# Mutating a nanobody against an MmcQ/YjbR family protein

The target was an MmcQ/YjbR family DNA-binding protein from Hamadaea.

Target sequence: MSDAQTARRLGLELPEAEDHSSAGFVQLRVRGKQFAWTFLDRAEPSGPREPEINVLAIRCTAADKQALLASDAEKFFTTDHYRGFPAILVRLAKVDDDELRELLIEGWRCQVPKKLAKEFDARHGA

Starting nanobody, numbered sequentially along the chain: QVQLVESGGGLVQAGGSLRLSCAASGSSDIFTRMGWYRQAPGKERELVAAILGDRLPLYADSVKGRFTISRDNAKNTVYLQMNSLKPEDTAVYYCNFGPLIDRGGGVEELDYWGKGTPVTVSS

Modelled complex:
């Protein structure tokens, strides 16, 4: 349903979002903090990490991560490496663009001051 | 400091409906999660439904298609419409609010829970 190019486009609609992506790798930041990035999986314990182009990591709170994981294992997952890390792994092919947009907003919200988030909500929450 | 007031629980026959509500008072400015969890005797507390931000509803598989979560931001209130209730839905239902706050150099999540409202579904 969605893909990495769509994730990049939707995330860049957010206030002050910065594109640090490279060929095939999504990396989105706001105020120097990343809120979405291509998951890099390690095939062997000591080997190089390889990109999973259809898997996007999105910053989230611990409680939101637990709710996402409990809601749909086809869409949302984690790994041992990510277990205590404040991000959720999203299978982009399993989510639609509206779901992805909302996930990106929440990741961005984790990285911005409350004032900026409130200004965004006032323009888009009506 | 946030206080959560739950209402709408009770006893209902299988196939029936209940509507739970939970209002936050004394709340901070931003809520990133509003939701409902439940705990049956002898079981772990589990997700029922949550709304992340304004528009992303999440549901446990066991309630999809039967329960609907919604929020009213003007009232800082989350609702759970529970239709087609089954005896397996019997539990204490807890509302949960997760506001984010600024702490200067970063954003911190707080985590508030209601006291719980019992729901009993008779067969």
């Amino acid at each position: 349903m969605s893909d990495a190019q769509t994730a990049r486009r939707l995330g860049l609609e957010l206030p002050e979002a910065e594109d640090h992506s490279s060929a095939g790798f999504v990396q989105l930041r706001v105020r120097g903090k990343q809120f979405a990035w291509t998951f890099l999986d390690r095939a062997e314990p000591s080997g190089p990490r390889e990109p999973e182009i259809n898997v996007l990591a999105i910053r989230c709170t611990a409680a939101d991560k637990q709710a996402l994981l409990a809601s749909d294992a086809e869409k949302f997952f984690t790994t041992d490496h990510y277990r205590g890390f404040p991000a959720i792994l999203v299978r982009l092919a399993k989510v639609d663009d509206d779901e992805l947009r909302e996930l990106l907003i929440e990741g961005w919200r984790c990285q911005v001051p409350k004032k900026l988030a409130k200004e965004f909500d006032a323009r888009h929450g009506a | 400091q946030v206080q959560l007031v739950e209402s709408g629980g009770g006893l209902v026959q299988a196939g029936g409906s209940l509507r739970l509500s939970c209002a936050a008072s004394g709340s901070s400015d931003i809520f990133t999660r509003m939701g409902w969890y439940r705990q049956a005797p002898g079981k772990e507390r589990e997700l029922v439904a949550a709304i992340l931000g304004d528009r992303l509803p999440l549901y446990a598989d066991s309630v999809k298609g039967r329960f609907t979560i919604s929020r009213d931001n003007a009232k800082n209130t989350v609702y759970l419409q529970m239709n087609s209730l089954k005896p397996e839905d019997t539990a204490v239902y807890y509302c949960n609010f997760g506001p984010l706050i600024d702490r200067g150099g970063g954003v911190e999540e707080l985590d508030y829970w209601g006291k719980g409202t019992p729901v009993t579904v008779s067969s």

All structures and effects on binding were computed, and none was measured.

## Variant 1

The binder received R to L at position 55 in CDR2 and E to V at position 109 in CDR3. Its predicted grip on the target loosened sharply, and the starting design remained the reference.

Binder R55 had rested against target E102, while binder E109 had hydrogen-bonded to target T61, despite lying near the target's acidic D64. The variant could not be placed reliably. Hydrophobic side chains probably suited these polar surroundings poorly, though either mutation could have caused the loss.

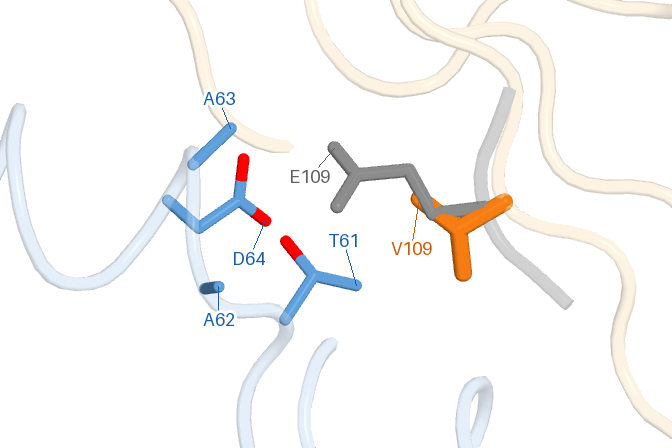
E to V at position 109, overlaid on the reference pose, with the old side chain gray, the new one orange and target T61, A62, A63 and D64 blue. In every panel, a dashed line is a polar contact in that particular model; only those that persist from model to model count as bonds in the text.

## Variant 2

With L to H at position 100 and D to N at position 111, both in CDR3, the binder was predicted to hold the target more firmly. This became the reference.

Binder L100 had leaned on target R109. Histidine kept that contact, hydrogen-bonded to the R109 backbone and reached target K114 and A117. Binder N111 grazed target A63, where aspartate had made no lasting contact. Elsewhere, binder K64 lost its salt bridge to target D72. The gain could have come from histidine's contacts, the removal of a negative charge, or both.

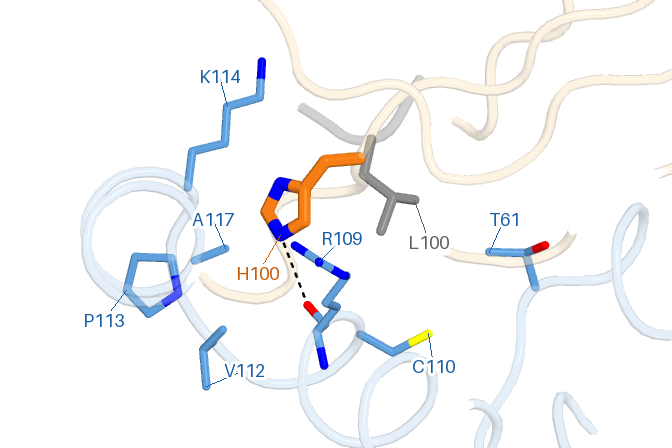
L to H at position 100, with target residues including R109, K114 and A117.

## Variant 3

A variant with I to Y at position 101 and E to Q at position 109 was expected to bind about as well as the reference, which was kept.

In CDR3, isoleucine's faint contacts gave way to a tyrosine that hydrogen-bonded to target R109 and lay against K114 and A117. However, binder H100 lost its packing with K114, and binder Q109 stayed on target T61 without glutamate's bond to the A62 backbone. Gains and losses may have cancelled.

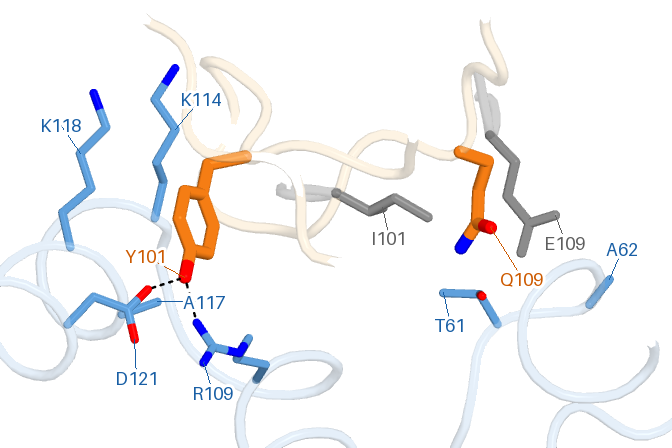
I to Y at position 101 and E to Q at position 109, with target T61, A62, R109, K114 and A117 and the old binder overlaid on the new pose.

## Variant 4

N to I at position 111 left the binder's modelled hold looser than that of the reference, so asparagine stayed.

Both side chains only brushed target A63, so the contacts did not explain the difference. A polar amide may suit this peripheral CDR3 position better than a branched hydrophobic group.

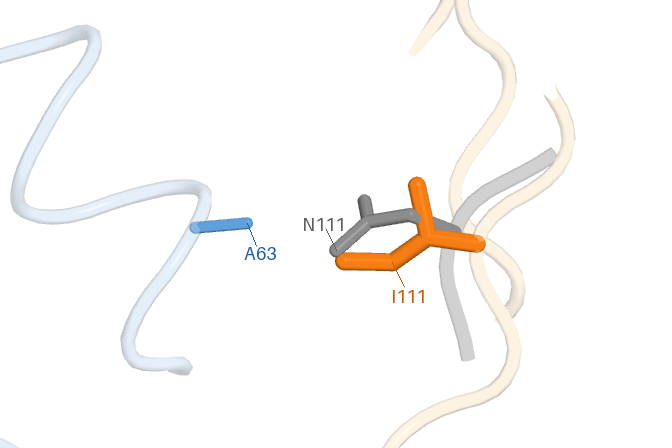
N to I at position 111, beside target A63.

## Variant 5

This variant combined I to T at position 30, L to I at position 52, D to E at position 54 and H back to L at position 100. The computed grip tightened, and all four mutations entered the reference.

In CDR1, T30 made less contact with target D121 than isoleucine had. In CDR2, I52 kept target D64 but lost L68, while the backbones of binder E54 and R55 gained hydrogen bonds to target E102. Binder L100 lay against target R109 and C110, giving up histidine's hydrogen bond. Better seating of CDR2 may have outweighed the losses, but no single mutation could be credited.

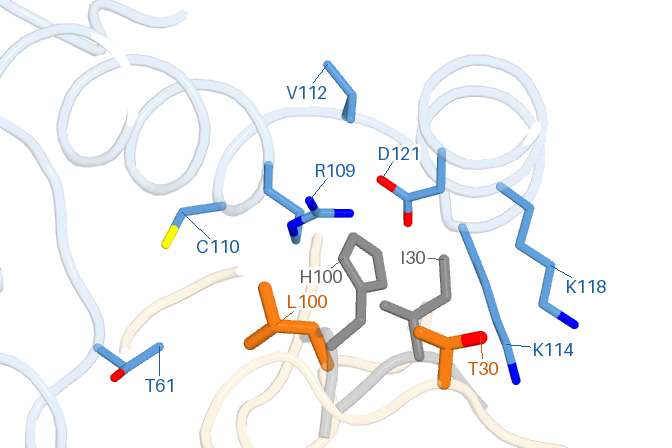
H to L at position 100 and I to T at position 30, with target residues including R109, C110 and D121.

## Variant 6

With G to R at position 53, E to Y at position 54, Y to N at position 59 and G to Y at position 106, the binder was predicted to hold the target far less firmly. The reference stood.

No dependable bound arrangement emerged. Previously, binder G53 had skimmed target E102 and E106, binder Y59 target S71, and binder G106 target K33, while the binder's E54 backbone had bonded to E102. Replacing two glycines with large residues may have crowded the interface or distorted the loops, although the four effects were inseparable.

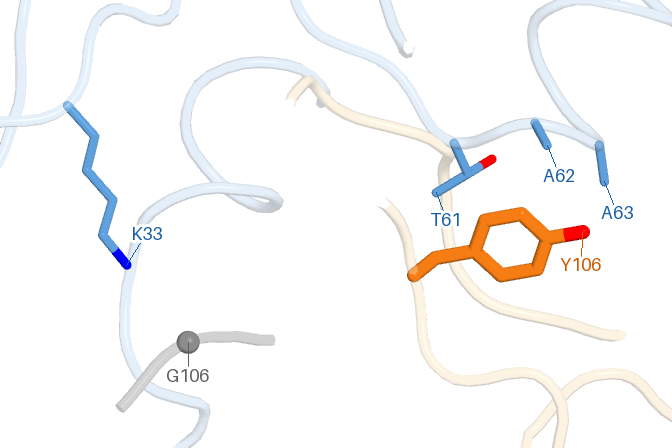
G to Y at position 106, overlaid on the reference pose near target K33, T61, A62 and A63.

## Variant 7

The variant carrying T to S at position 30 and E to R at position 54 was expected to bind about as tightly as the reference and was not adopted.

Binder S30 lost threonine's marginal contact with target D121. Binder R54 only grazed target E106, D121, G125 and A126, and the backbone bonds from binder positions 54 and 55 to target E102 disappeared. Those bonds therefore seemed dispensable here, and position 54 appeared to tolerate either charge.

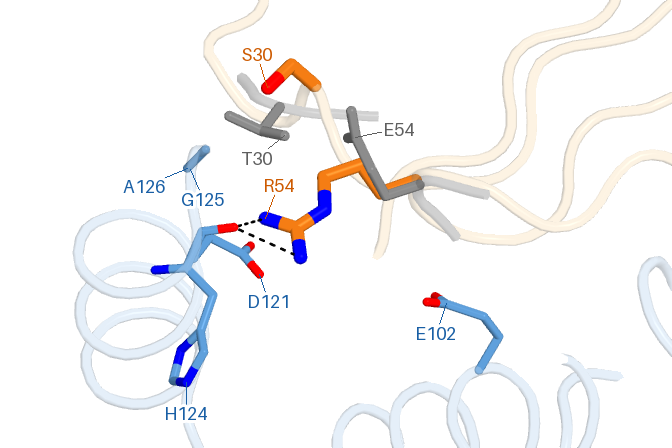
E to R at position 54 and T to S at position 30, with target E102, D121, H124, G125 and A126.

## Variant 8

R to Y at position 55 and L to H at position 58, both in CDR2, left the predicted hold much looser. Neither was kept.

Binder R55 had both packed against and backbone-bonded to target E102, which tyrosine scarcely reached. Binder L58 had covered target A67, L68 and S71, whereas histidine met L68 and F76. Binder L56 also lost target L103. A polar ring on this largely nonpolar patch, or the loss of a positive charge beside E102, could explain the drop.

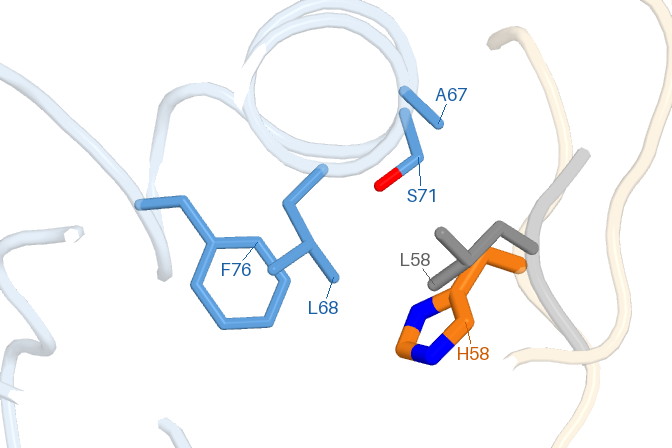
L to H at position 58, with target A67, L68, S71 and F76.

## Variant 9

The mutations were T to H at position 32, L to T at position 100, G to W at position 105 and E to F at position 109. The modelled grip loosened greatly, and the reference was retained.

The binder shifted on the target. Its H32 gained a hydrogen bond to target E106, and its W105 settled against target A62, G84, F85 and P86, abandoning glycine's backbone bond to target K33. Binder T100 lost leucine's packing, and binder F109 left target T61 and A62. The binder's D29 salt bridge to target K114 and its CDR2 backbone bonds to target E102 also vanished. The new contacts apparently could not repay the loss of the old arrangement.

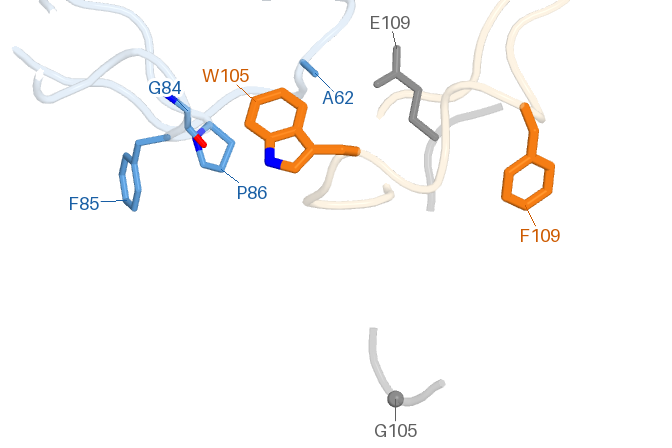
G to W at position 105 and E to F at position 109, with target A62, G84, F85 and P86 and the old binder overlaid on the new pose.

## Variant 10

With D to E at position 29 and G to P at position 53, the binder held the target far less firmly in the prediction. Both mutations were dropped.

Binder D29, in CDR1, had formed a salt bridge with target K114, and binder G53 had sat beside target E102 and E106. The variant gave no trustworthy complex. Since glutamate preserves the charge while proline restricts the backbone, position 53 was the likelier cause.

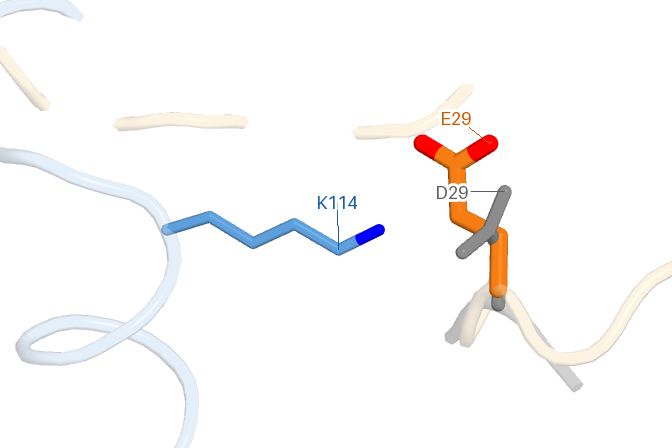
D to E at position 29, overlaid on the reference pose near target K114.

## Variant 11

A variant with D to Y at position 29 and N to Q at position 111 was expected to bind roughly as well as the reference, which stayed in place.

Binder Y29 merely brushed target K114, so the salt bridge there did not appear essential. Binder Q111 lightly touched target A63 and preserved the neutral amide of asparagine, which had made no lasting contact in this reference.

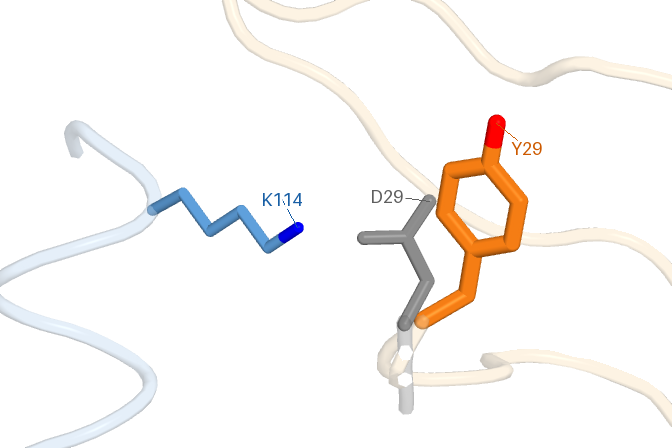
D to Y at position 29, beside target K114.

## Variant 12

Together, T to S at position 32, R to M at position 33, G to R at position 53 and G to N at position 105 left the computed hold far looser. The reference was unchanged.

The variant's placement was too uncertain to assign contacts. Methionine could not reproduce the salt bridge from binder R33 to target D64. Binder G105 had bonded through its backbone to target K33, whereas binder T32 had no regular partner. Position 53 had again lost its glycine, leaving several plausible causes.

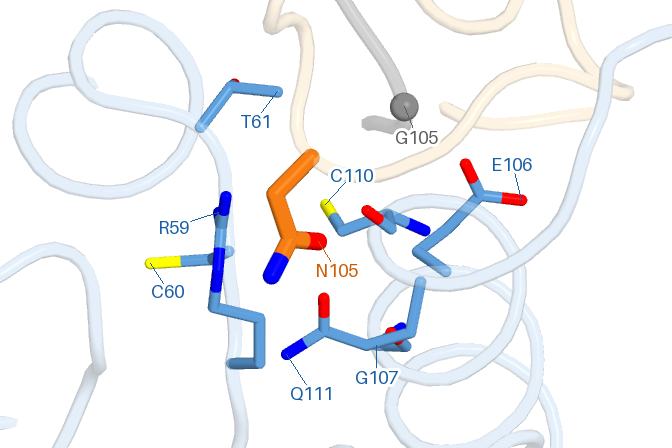
G to N at position 105, overlaid on the reference pose with target residues including T61, E106 and C110.

## Variant 13

The predicted grip of the variant with P to V at position 99 tightened, making it the reference.

Neither residue at this CDR3 position made steady contact with the target. However, salt bridges appeared between binder D29 and target K118 and between binder R55 and target E102. Removing proline's backbone constraint may have let the loops settle more favorably, an indirect effect.

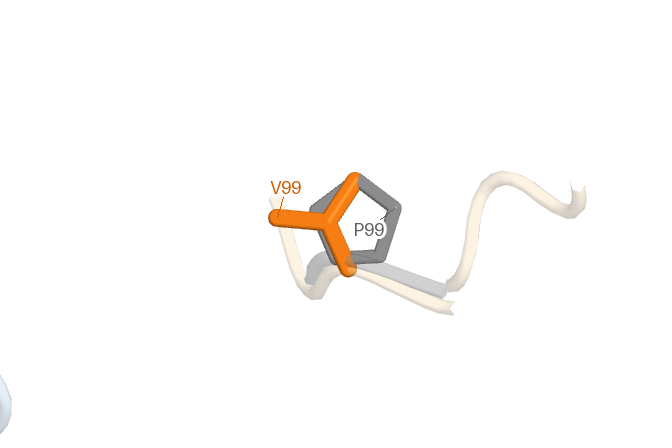
P to V at position 99, with no target residue near enough to be drawn.

## Variant 14

With L to T at position 56, L to M at position 58, L to F at position 100 and D to P at position 102, the binder was predicted to hold the target much less firmly. None was carried forward.

No reliable binding geometry was found. All four binder residues had been well engaged: L56 with target E99, E102 and L103; L58 with target A67, L68 and S71; L100 with target R109 and C110; and D102 with target P113 and K114, including a hydrogen bond to the latter's backbone. Reshaping so much contact surface probably spoiled the fit.

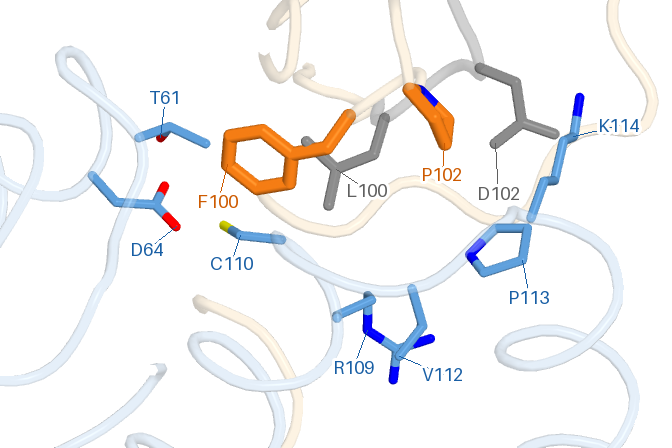
L to F at position 100 and D to P at position 102, overlaid on the reference pose with target residues including R109, C110, P113 and K114.

## Variant 15

The variant with G to E at position 53 was expected to bind far less tightly than the reference and was discarded.

Glycine had lain close to target E102 and E106, and with glutamate the binder found no convincing position. Charge repulsion may have contributed, but variants containing arginine or proline here had also fared badly, albeit alongside other mutations. A need for glycine's small size or backbone freedom would fit all these cases.

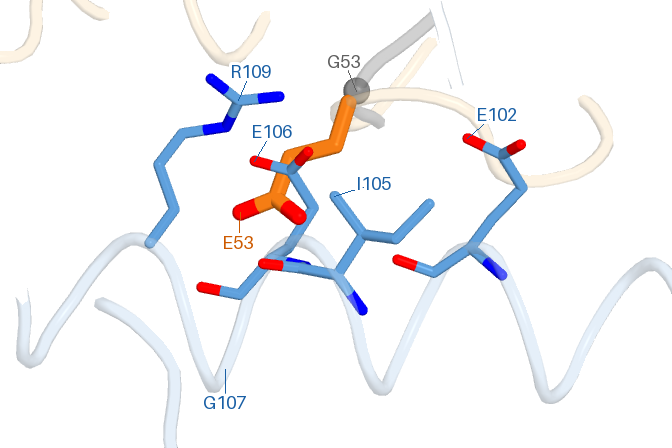
G to E at position 53, overlaid on the reference pose near target E102, I105, E106, G107 and R109.

## Variant 16

M to K at position 34, P to T at position 57, I to V at position 101 and R to K at position 103 left the modelled hold about as it was. The reference was kept.

None of these loop positions engaged the target consistently, before or after. Binder I52 gained packing with target L68 and E106, while binder R55 lost its backbone bond to target E102, perhaps an even exchange.

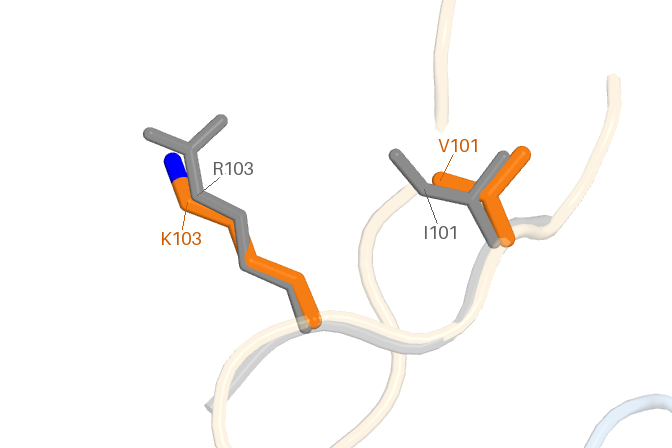
I to V at position 101 and R to K at position 103, with no target residue near enough to be drawn.

## What the predictions favored

Variant 13 was the best design overall, with far better predicted binding than the start. It carried I to T at position 30, L to I at position 52, D to E at position 54, P to V at position 99 and D to N at position 111.

Final sequence: QVQLVESGGGLVQAGGSLRLSCAASGSSDTFTRMGWYRQAPGKERELVAAIIGERLPLYADSVKGRFTISRDNAKNTVYLQMNSLKPEDTAVYYCNFGVLIDRGGGVEELNYWGKGTPVTVSS

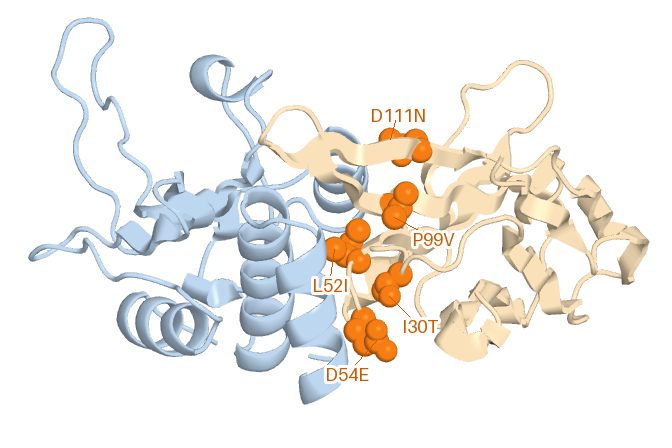
The whole final complex, with the target pale blue, the binder pale orange and side chains that differ from the start as orange spheres.

In this confidently modelled interface, aliphatic binder residues supplied much of the packing: framework L47 and CDR2 L58 on the target helix around A67 and S71, I52 on target D64, L56 around target L103, L100 on target R109 and C110, and V107 on C110. Charged binder residues met complementary partners: R33 with target D64, R55 with target E102 and the more replaceable D29 with target K114 and K118. Polar side chains added hydrogen bonds, from binder K64 and D102 to the target backbone at S71 and K114, and from binder E109 to target T61. These positions were never mutated alone, so their individual needs remained inferences.

The clearest predicted preferences came from single mutations: glycine over glutamate at position 53, valine over proline at position 99 and asparagine over isoleucine at position 111. Beyond those, the predictions favored keeping the interface leucines, the arginines at positions 33 and 55, and a polar residue at position 109. They disfavored every replacement tried for G53, as well as a combination that gained aromatic contacts at the cost of shifting the binder.